The target was the energy transducer TonB from Providencia: MGQPKNGMSNLADTQQINAYREKLRQEVERHKRYPRRAKSMKKQGVAQVQFRLTETGEITSARIVSSSGSELLDNAALAAVEKSQSVGKPPSGFAHIVTFKIEFK

The starting binder was this nanobody, numbered sequentially along its chain: DVQLQESGGGLVQAGGSLRLSCAASGSTISDYAVGWWRQAPGKEREFVARISIKGNTNLADSVKGRFTISIDSAENTLALQMNRLKPEDTAVYYCFAFNDDAYWGQGTQVTVSS

Predicted starting complex, target first:
Amino acid sequence: MGQPKNGMSNLADTQQINAYREKLRQEVERHKRYPRRAKSMKKQGVAQVQFRLTETGEITSARIVSSSGSELLDNAALAAVEKSQSVGKPPSGFAHIVTFKIEFK
Amino acid sequence: DVQLQESGGGLVQAGGSLRLSCAASGSTISDYAVGWWRQAPGKEREFVARISIKGNTNLADSVKGRFTISIDSAENTLALQMNRLKPEDTAVYYCFAFNDDAYWGQGTQVTVSS
Repeated sequence: MGQPKNGMSNLADTQQINAYREKLRQEVERHKRYPRRAKSMKKQGVAQVQFRLTETGEITSARIVSSSGSELLDNAALAAVEKSQSVGKPPSGFAHIVTFKIEFK
Repeated sequence: DVQLQESGGGLVQAGGSLRLSCAASGSTISDYAVGWWRQAPGKEREFVARISIKGNTNLADSVKGRFTISIDSAENTLALQMNRLKPEDTAVYYCFAFNDDAYWGQGTQVTVSS
């Protein structure tokens, strides 16, 4: 496949997309809580949570697409995504379906 | 902490309906993500249905179109309406609530005979 036609525009779009993704990840991480029982049982893992963004950046659904191996950690990952507030309107080209890896260690 | 107690289980013929109820005490049920899991003999516990803390619902593919999950805020209860029941729905059904940790009820048996 060839290079994008507008290299400077595509670079700026990529930077906006990456910046928005980082804001969104920080918002999700802000709500991540390690469940006390999971921590005491030394359960660790990575859940992959898929969710949808509206045109205004609201999260309207979330589901586990790859389990961490723990019901507690999976529910904590879902809760983190579901409690997250919009970090603003997604930039042009940002995917409306997002999957984040949420790690508990 | 929240305490959860299920009711409404029983024996029903295939194609029938049951309504499970889960009474919450000690806390307001809408402050939690809440839902239902089930466990059949010899199987791992599996997800059935969930209402997020923002009120969004999600159901397992195996029950979509047959089960409905709802909260009655006035009664502080969670309900699961189960229609067109199949023998494979036979399980112990557990109410759960989650905020920073998980809280589970003791379970109620649902048996669907063919």

Every structure and every effect on binding described here was predicted by computer, and none was measured.

The first mutant was F96M + D101E, both in the binder's CDR3 loop. F96 had rested against target N75, and D101 had formed a salt bridge with target R37. Predicted affinity increased greatly, and this became the parent sequence. M96 only grazed N75, but E101 kept the salt bridge, reached target P35 and R36, and hydrogen-bonded to the R36 backbone. Binder R45 also gained a salt bridge with target E71. Glutamate's extra methylene plausibly supplied useful reach, although neither mutation was tested alone.

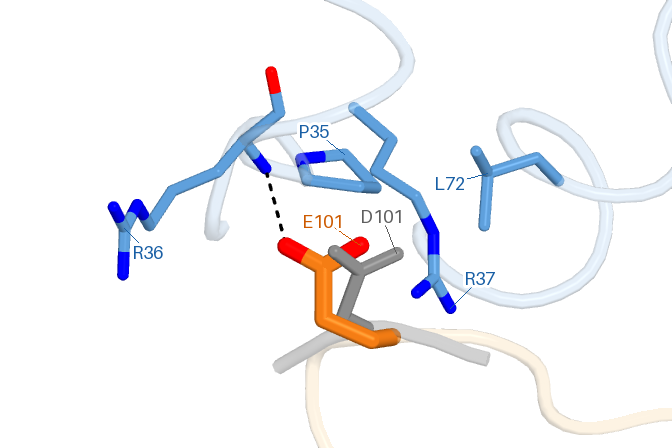
D101E is shown beside target P35, R36 and R37, with the old side chain gray, the new one orange and target residues blue. The close-ups each come from a single predicted structure, whose polar contacts are dashed; the description keeps to bonds found in a majority of the models.

Next came R50T + F98L + Y103F. In CDR2, R50 had hydrogen-bonded to target N75, leaned on L78 and paired with the charge of E82. F98 had covered target L72, N75, A76 and A79, while Y103 had brushed target R37. The result was a large predicted loss. The binder could not be placed reliably, perhaps because threonine lacked arginine's charge and leucine covered less of the target helix.

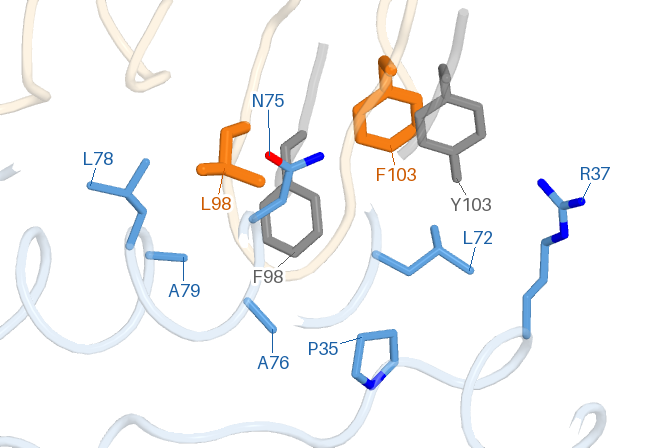
F98L and Y103F appear with target R37, L72, N75, A76 and A79.

In K54R + D100Y + Y103Q, the old K54 had hydrogen-bonded to the target backbone at E82 and S84. D100 had touched target R33 and formed a salt bridge with K83, whereas Y103 had been peripheral. This mutant was predicted to bind far more weakly, and its new contacts were uncertain. Removing the negative charge opposite K83 was one possible cause.

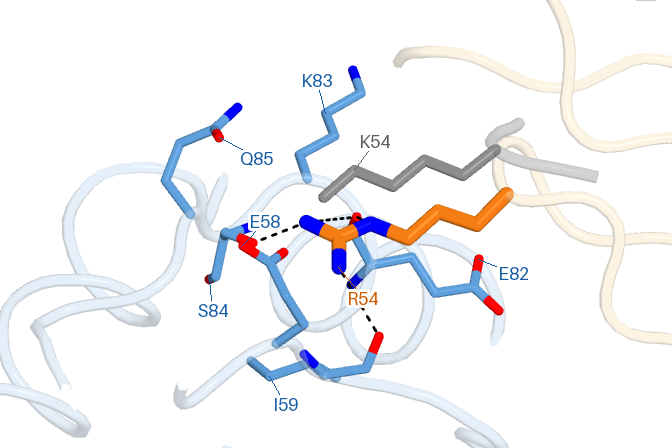
K54R is drawn near target E82, K83 and S84.

N56H + Y103W changed two residues at the rim, where N56 had skimmed target I59, T60 and S61, and Y103 had just reached target R37. Predicted affinity was essentially unchanged, so the parent sequence stayed. H56 settled against T60, W103 remained marginal, and binder I53 and K54 picked up contacts with target K83. The rim apparently had room for larger rings without rewarding them.

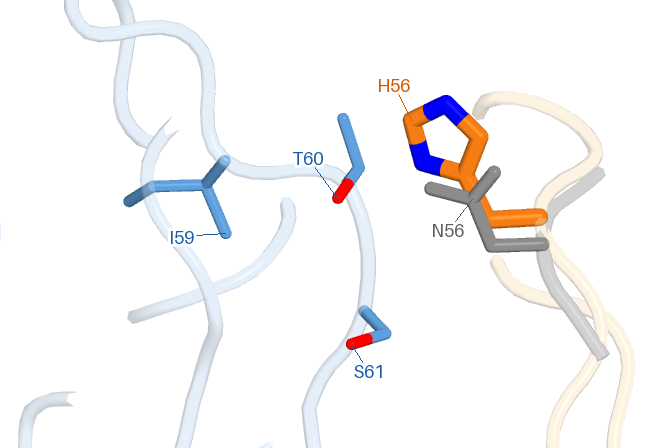
N56H sits beside target I59, T60 and S61.

I53V + N58Y + M96S replaced the light touches of I53 on target E82 and M96 on target N75, along with a hydrogen bond from N58 to the backbone of target A62. Predicted affinity was much lower. No dependable complex emerged, but a bulky tyrosine may have been unable to reproduce asparagine's backbone bond.

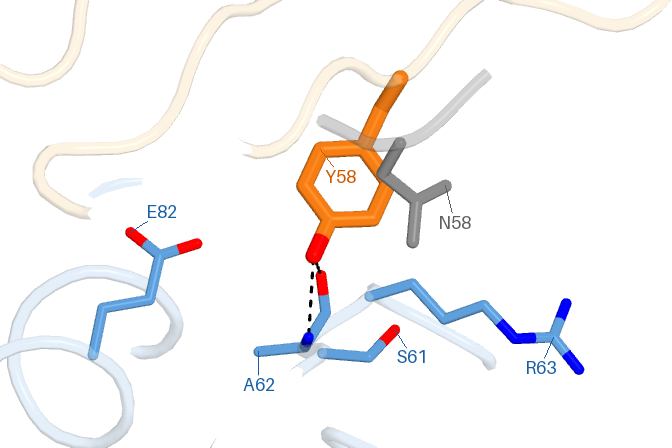
N58Y is shown with target S61, A62 and R63.

F98S + E101D altered both the ring lying on the target helix and the glutamate spanning target P35 to R37. Predicted affinity decreased sharply, leaving the binder's position unresolved. Since aspartate had already paired with R37 in the starting design, suspicion fell on the small, polar S98, though shortening E101 could also have contributed.

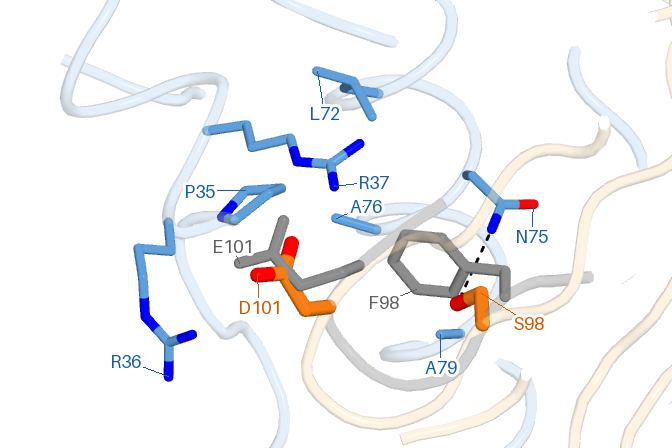
E101D and F98S appear with target P35, R36, R37, L72 and N75.

F98M + E101S revisited those positions, where F98 had met target L72 through A79 and E101 had paired with target R37. A large predicted loss followed, with no trustworthy geometry. Methionine kept the hydrophobic character but not the flat ring, and serine offered no charge, so either could have been responsible.

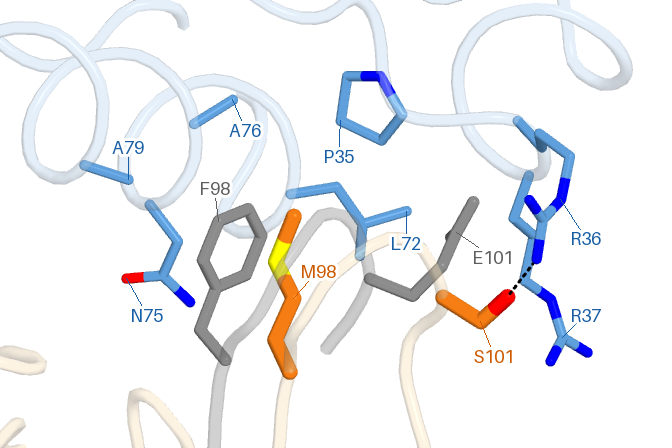
F98M and E101S are drawn among target P35, R37, L72, N75 and A76.

Before S52E + N58I + E101I, S52 had lain against target E82, N58 had bonded to the target backbone at A62, and E101 had engaged target R36 and R37. Much weaker binding was predicted. The arrangement was uncertain, but isoleucine side chains could make neither polar interaction, and E52 may have repelled E82.

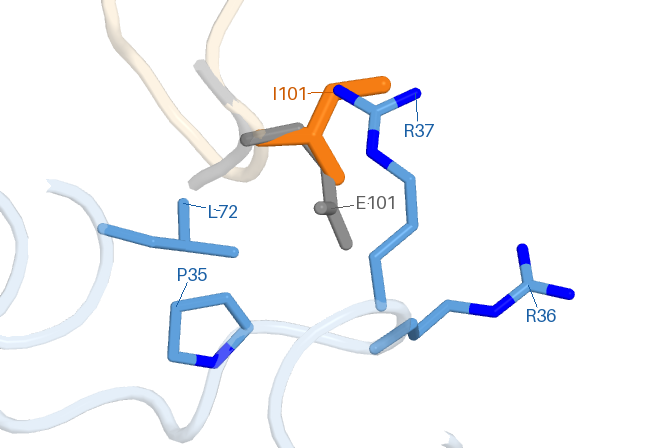
E101I is laid onto the parent sequence's pose, near target P35, R36 and R37.

F98P + D100T exchanged the ring on the target helix and the aspartate that had contacted target R33 and K83. Predicted affinity fell steeply, and the new contacts could not be established. Proline probably both reduced the packing surface and constrained CDR3, while threonine could not keep the salt bridge.

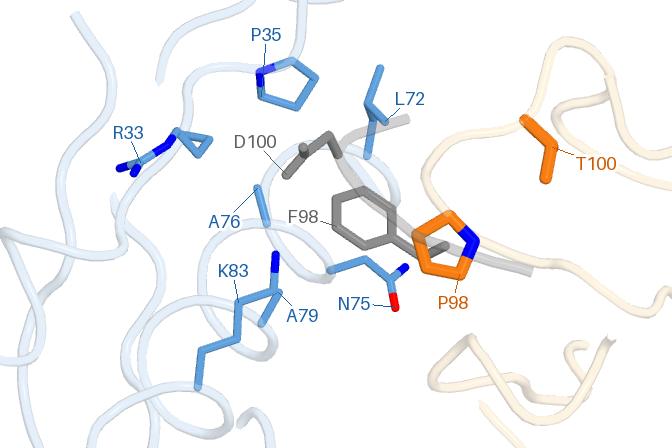
F98P and D100T are overlaid on the parent sequence's pose, with target R33, L72, N75 and K83.

Then came I53M + K54Y + A102G. I53 had grazed target E82, K54 had bonded to the target backbone at E82 and S84, and the backbone of A102 had hydrogen-bonded to target R37. This mutant was predicted to bind far more tightly and became the parent sequence. Y54 lay against target E82 and K83, M53 made no lasting contact, and G102 kept the backbone bond. Binder N56 now engaged target S61 and the A62 backbone, and binder W37 shifted from target N75 to E71. Binder S52 and D100 stopped resting on target E82 and R33, respectively. Tyrosine may have suited the aliphatic stems of E82 and K83, and glycine may have relaxed CDR3, but their shares could not be separated.

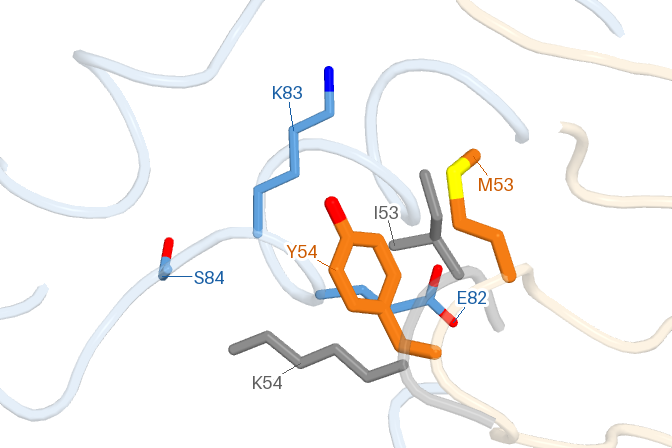
K54Y and I53M are shown beside target E82, K83 and S84.

On that background, R50H + Y54R + F98Y changed the arginine contacting target N75, L78 and E82, the tyrosine on target E82 and K83, and the phenylalanine now on target P35, L72, N75 and A76. Predicted affinity was far lower, with no clear docking arrangement. Histidine, shorter and mostly neutral, likely gave up the salt bridge, and the hydroxyl of Y98 may have fitted poorly on a largely nonpolar patch.

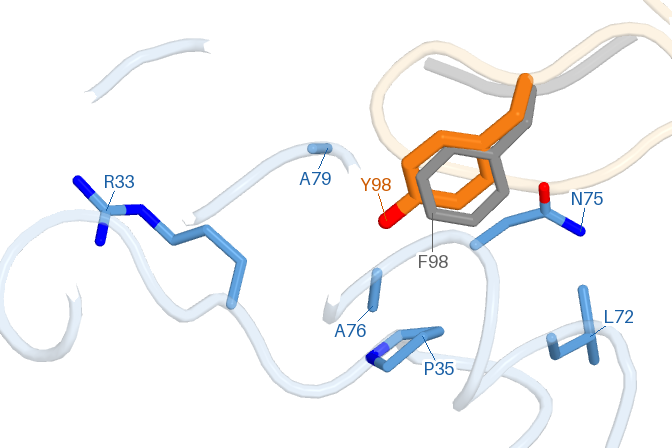
F98Y appears with target P35, L72, N75 and A76.

R50N + F98L again replaced the charged partner of target E82 and the ring beside target P35 and L72. It brought a large predicted loss and no reliable structure. This echoed the earlier mutant containing R50T + F98L, suggesting that at least one of the two original side chains was important.

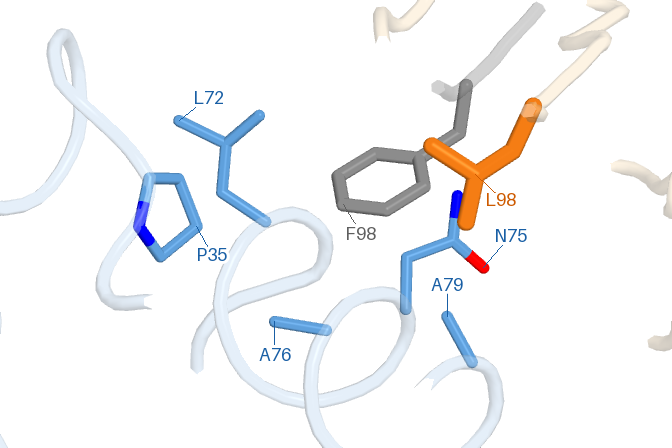
F98L is drawn against target P35, L72, N75 and A76.

In N56R + D100L, the outgoing N56 had touched target S61 and hydrogen-bonded to A62 and E82, while D100 had paired with target K83. Predicted affinity decreased greatly, and the binder's placement was doubtful. Leucine could not form the salt bridge. Histidine had been tolerated at 56, but that was before the position became closely engaged, and arginine may have been too long.

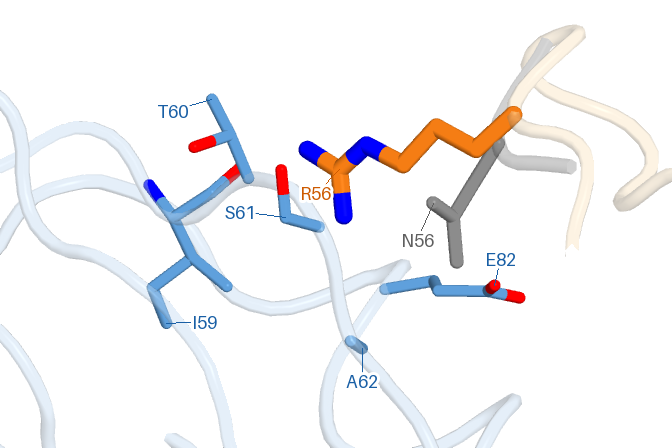
N56R is laid onto the parent sequence's pose, near target S61, A62 and E82.

N58Q + M96L + G102W involved the bond from N58 to target A62, the contact of M96 with target N75, and the backbone bond from G102 to target R37. The mutant was predicted to bind much more weakly. Its contacts were unresolved, though tryptophan could have crowded a position that had accommodated the small alanine and glycine.

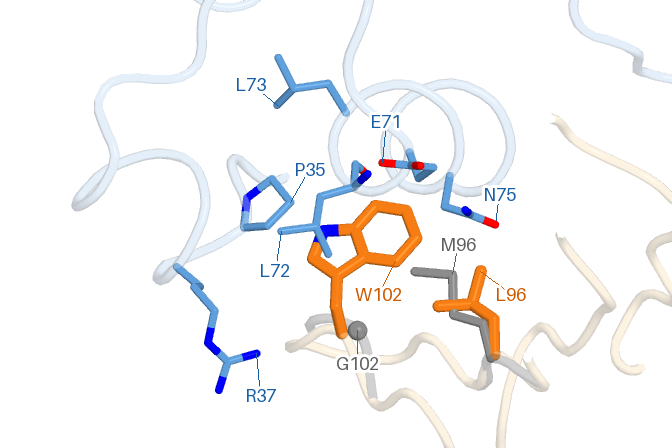
G102W and M96L are overlaid on the parent sequence's pose, with target R37, E71, L72 and N75.

With Y54R + N58L + F98Y, the old residues had met the target at E82 and K83, at the A62 backbone, and around P35 and L72, respectively. Predicted affinity dropped a long way, and no convincing complex formed. Leucine lacked the amide for the A62 bond. Every mutant with R54 had fared poorly, but always alongside other mutations, so its role stayed open.

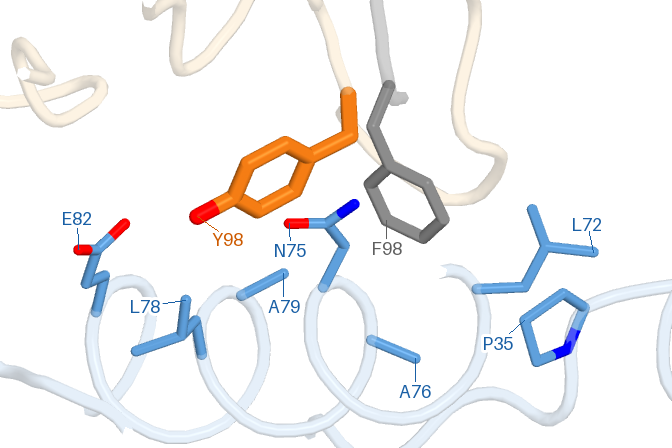
F98Y is shown among target P35, L72, N75, A76 and A79.

D100N + E101M replaced the acids that had formed salt bridges with target K83 and R37, respectively. The predicted loss was large, and the binding geometry was indeterminate. Because both replacements were neutral, the likeliest explanation was that CDR3 needed negative charge opposite these basic residues.

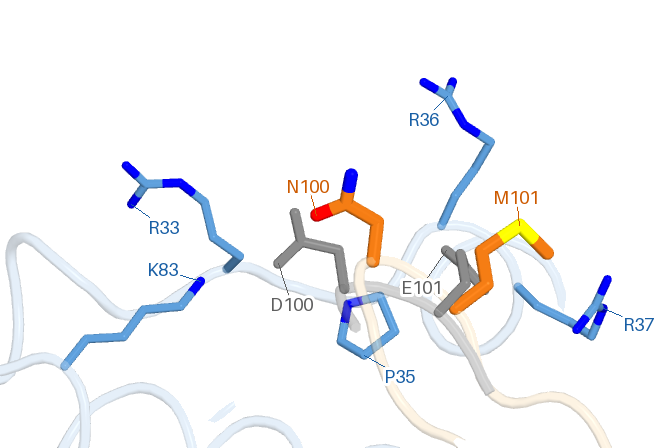
E101M and D100N are laid onto the parent sequence's pose, beside target R36, R37 and K83.

The best design overall, with far higher predicted affinity than the start, carried I53M + K54Y + F96M + D101E + A102G: DVQLQESGGGLVQAGGSLRLSCAASGSTISDYAVGWWRQAPGKEREFVARISMYGNTNLADSVKGRFTISIDSAENTLALQMNRLKPEDTAVYYCMAFNDEGYWGQGTQVTVSS

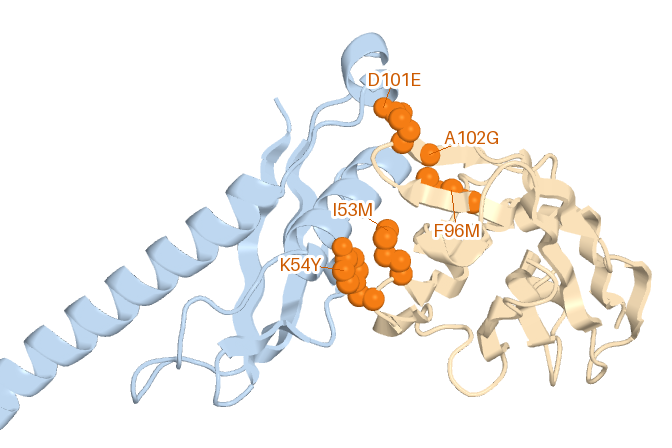
The whole final complex is shown with the target pale blue, the binder pale orange and the side chains that differ from the start as orange spheres.

Taken together, the predictions favored a binder that covered the target helix from E71 to K83 and matched the charges around it. In CDR3, that meant phenylalanine at 98 on the patch around target P35, L72 and A76, methionine at 96 beside target N75, aspartate at 100 for target K83, glutamate at 101 for target R36 and R37, and a small residue at 102. In CDR2, they favored arginine at 50 for target E82, tyrosine at 54 across target E82 and K83, and compact asparagines at 56 and 58 for the target backbone at A62. Binder framework residues W37, R45 and W104 completed the interface around target E71.

The predictions disfavored mutants that replaced binder R50, N58 or F98, neutralized the CDR3 acids, or put bulk at 102, while binder positions 53 and 103 made little direct contact. Since mutations always came in groups, each of these preferences remained an inference from combinations.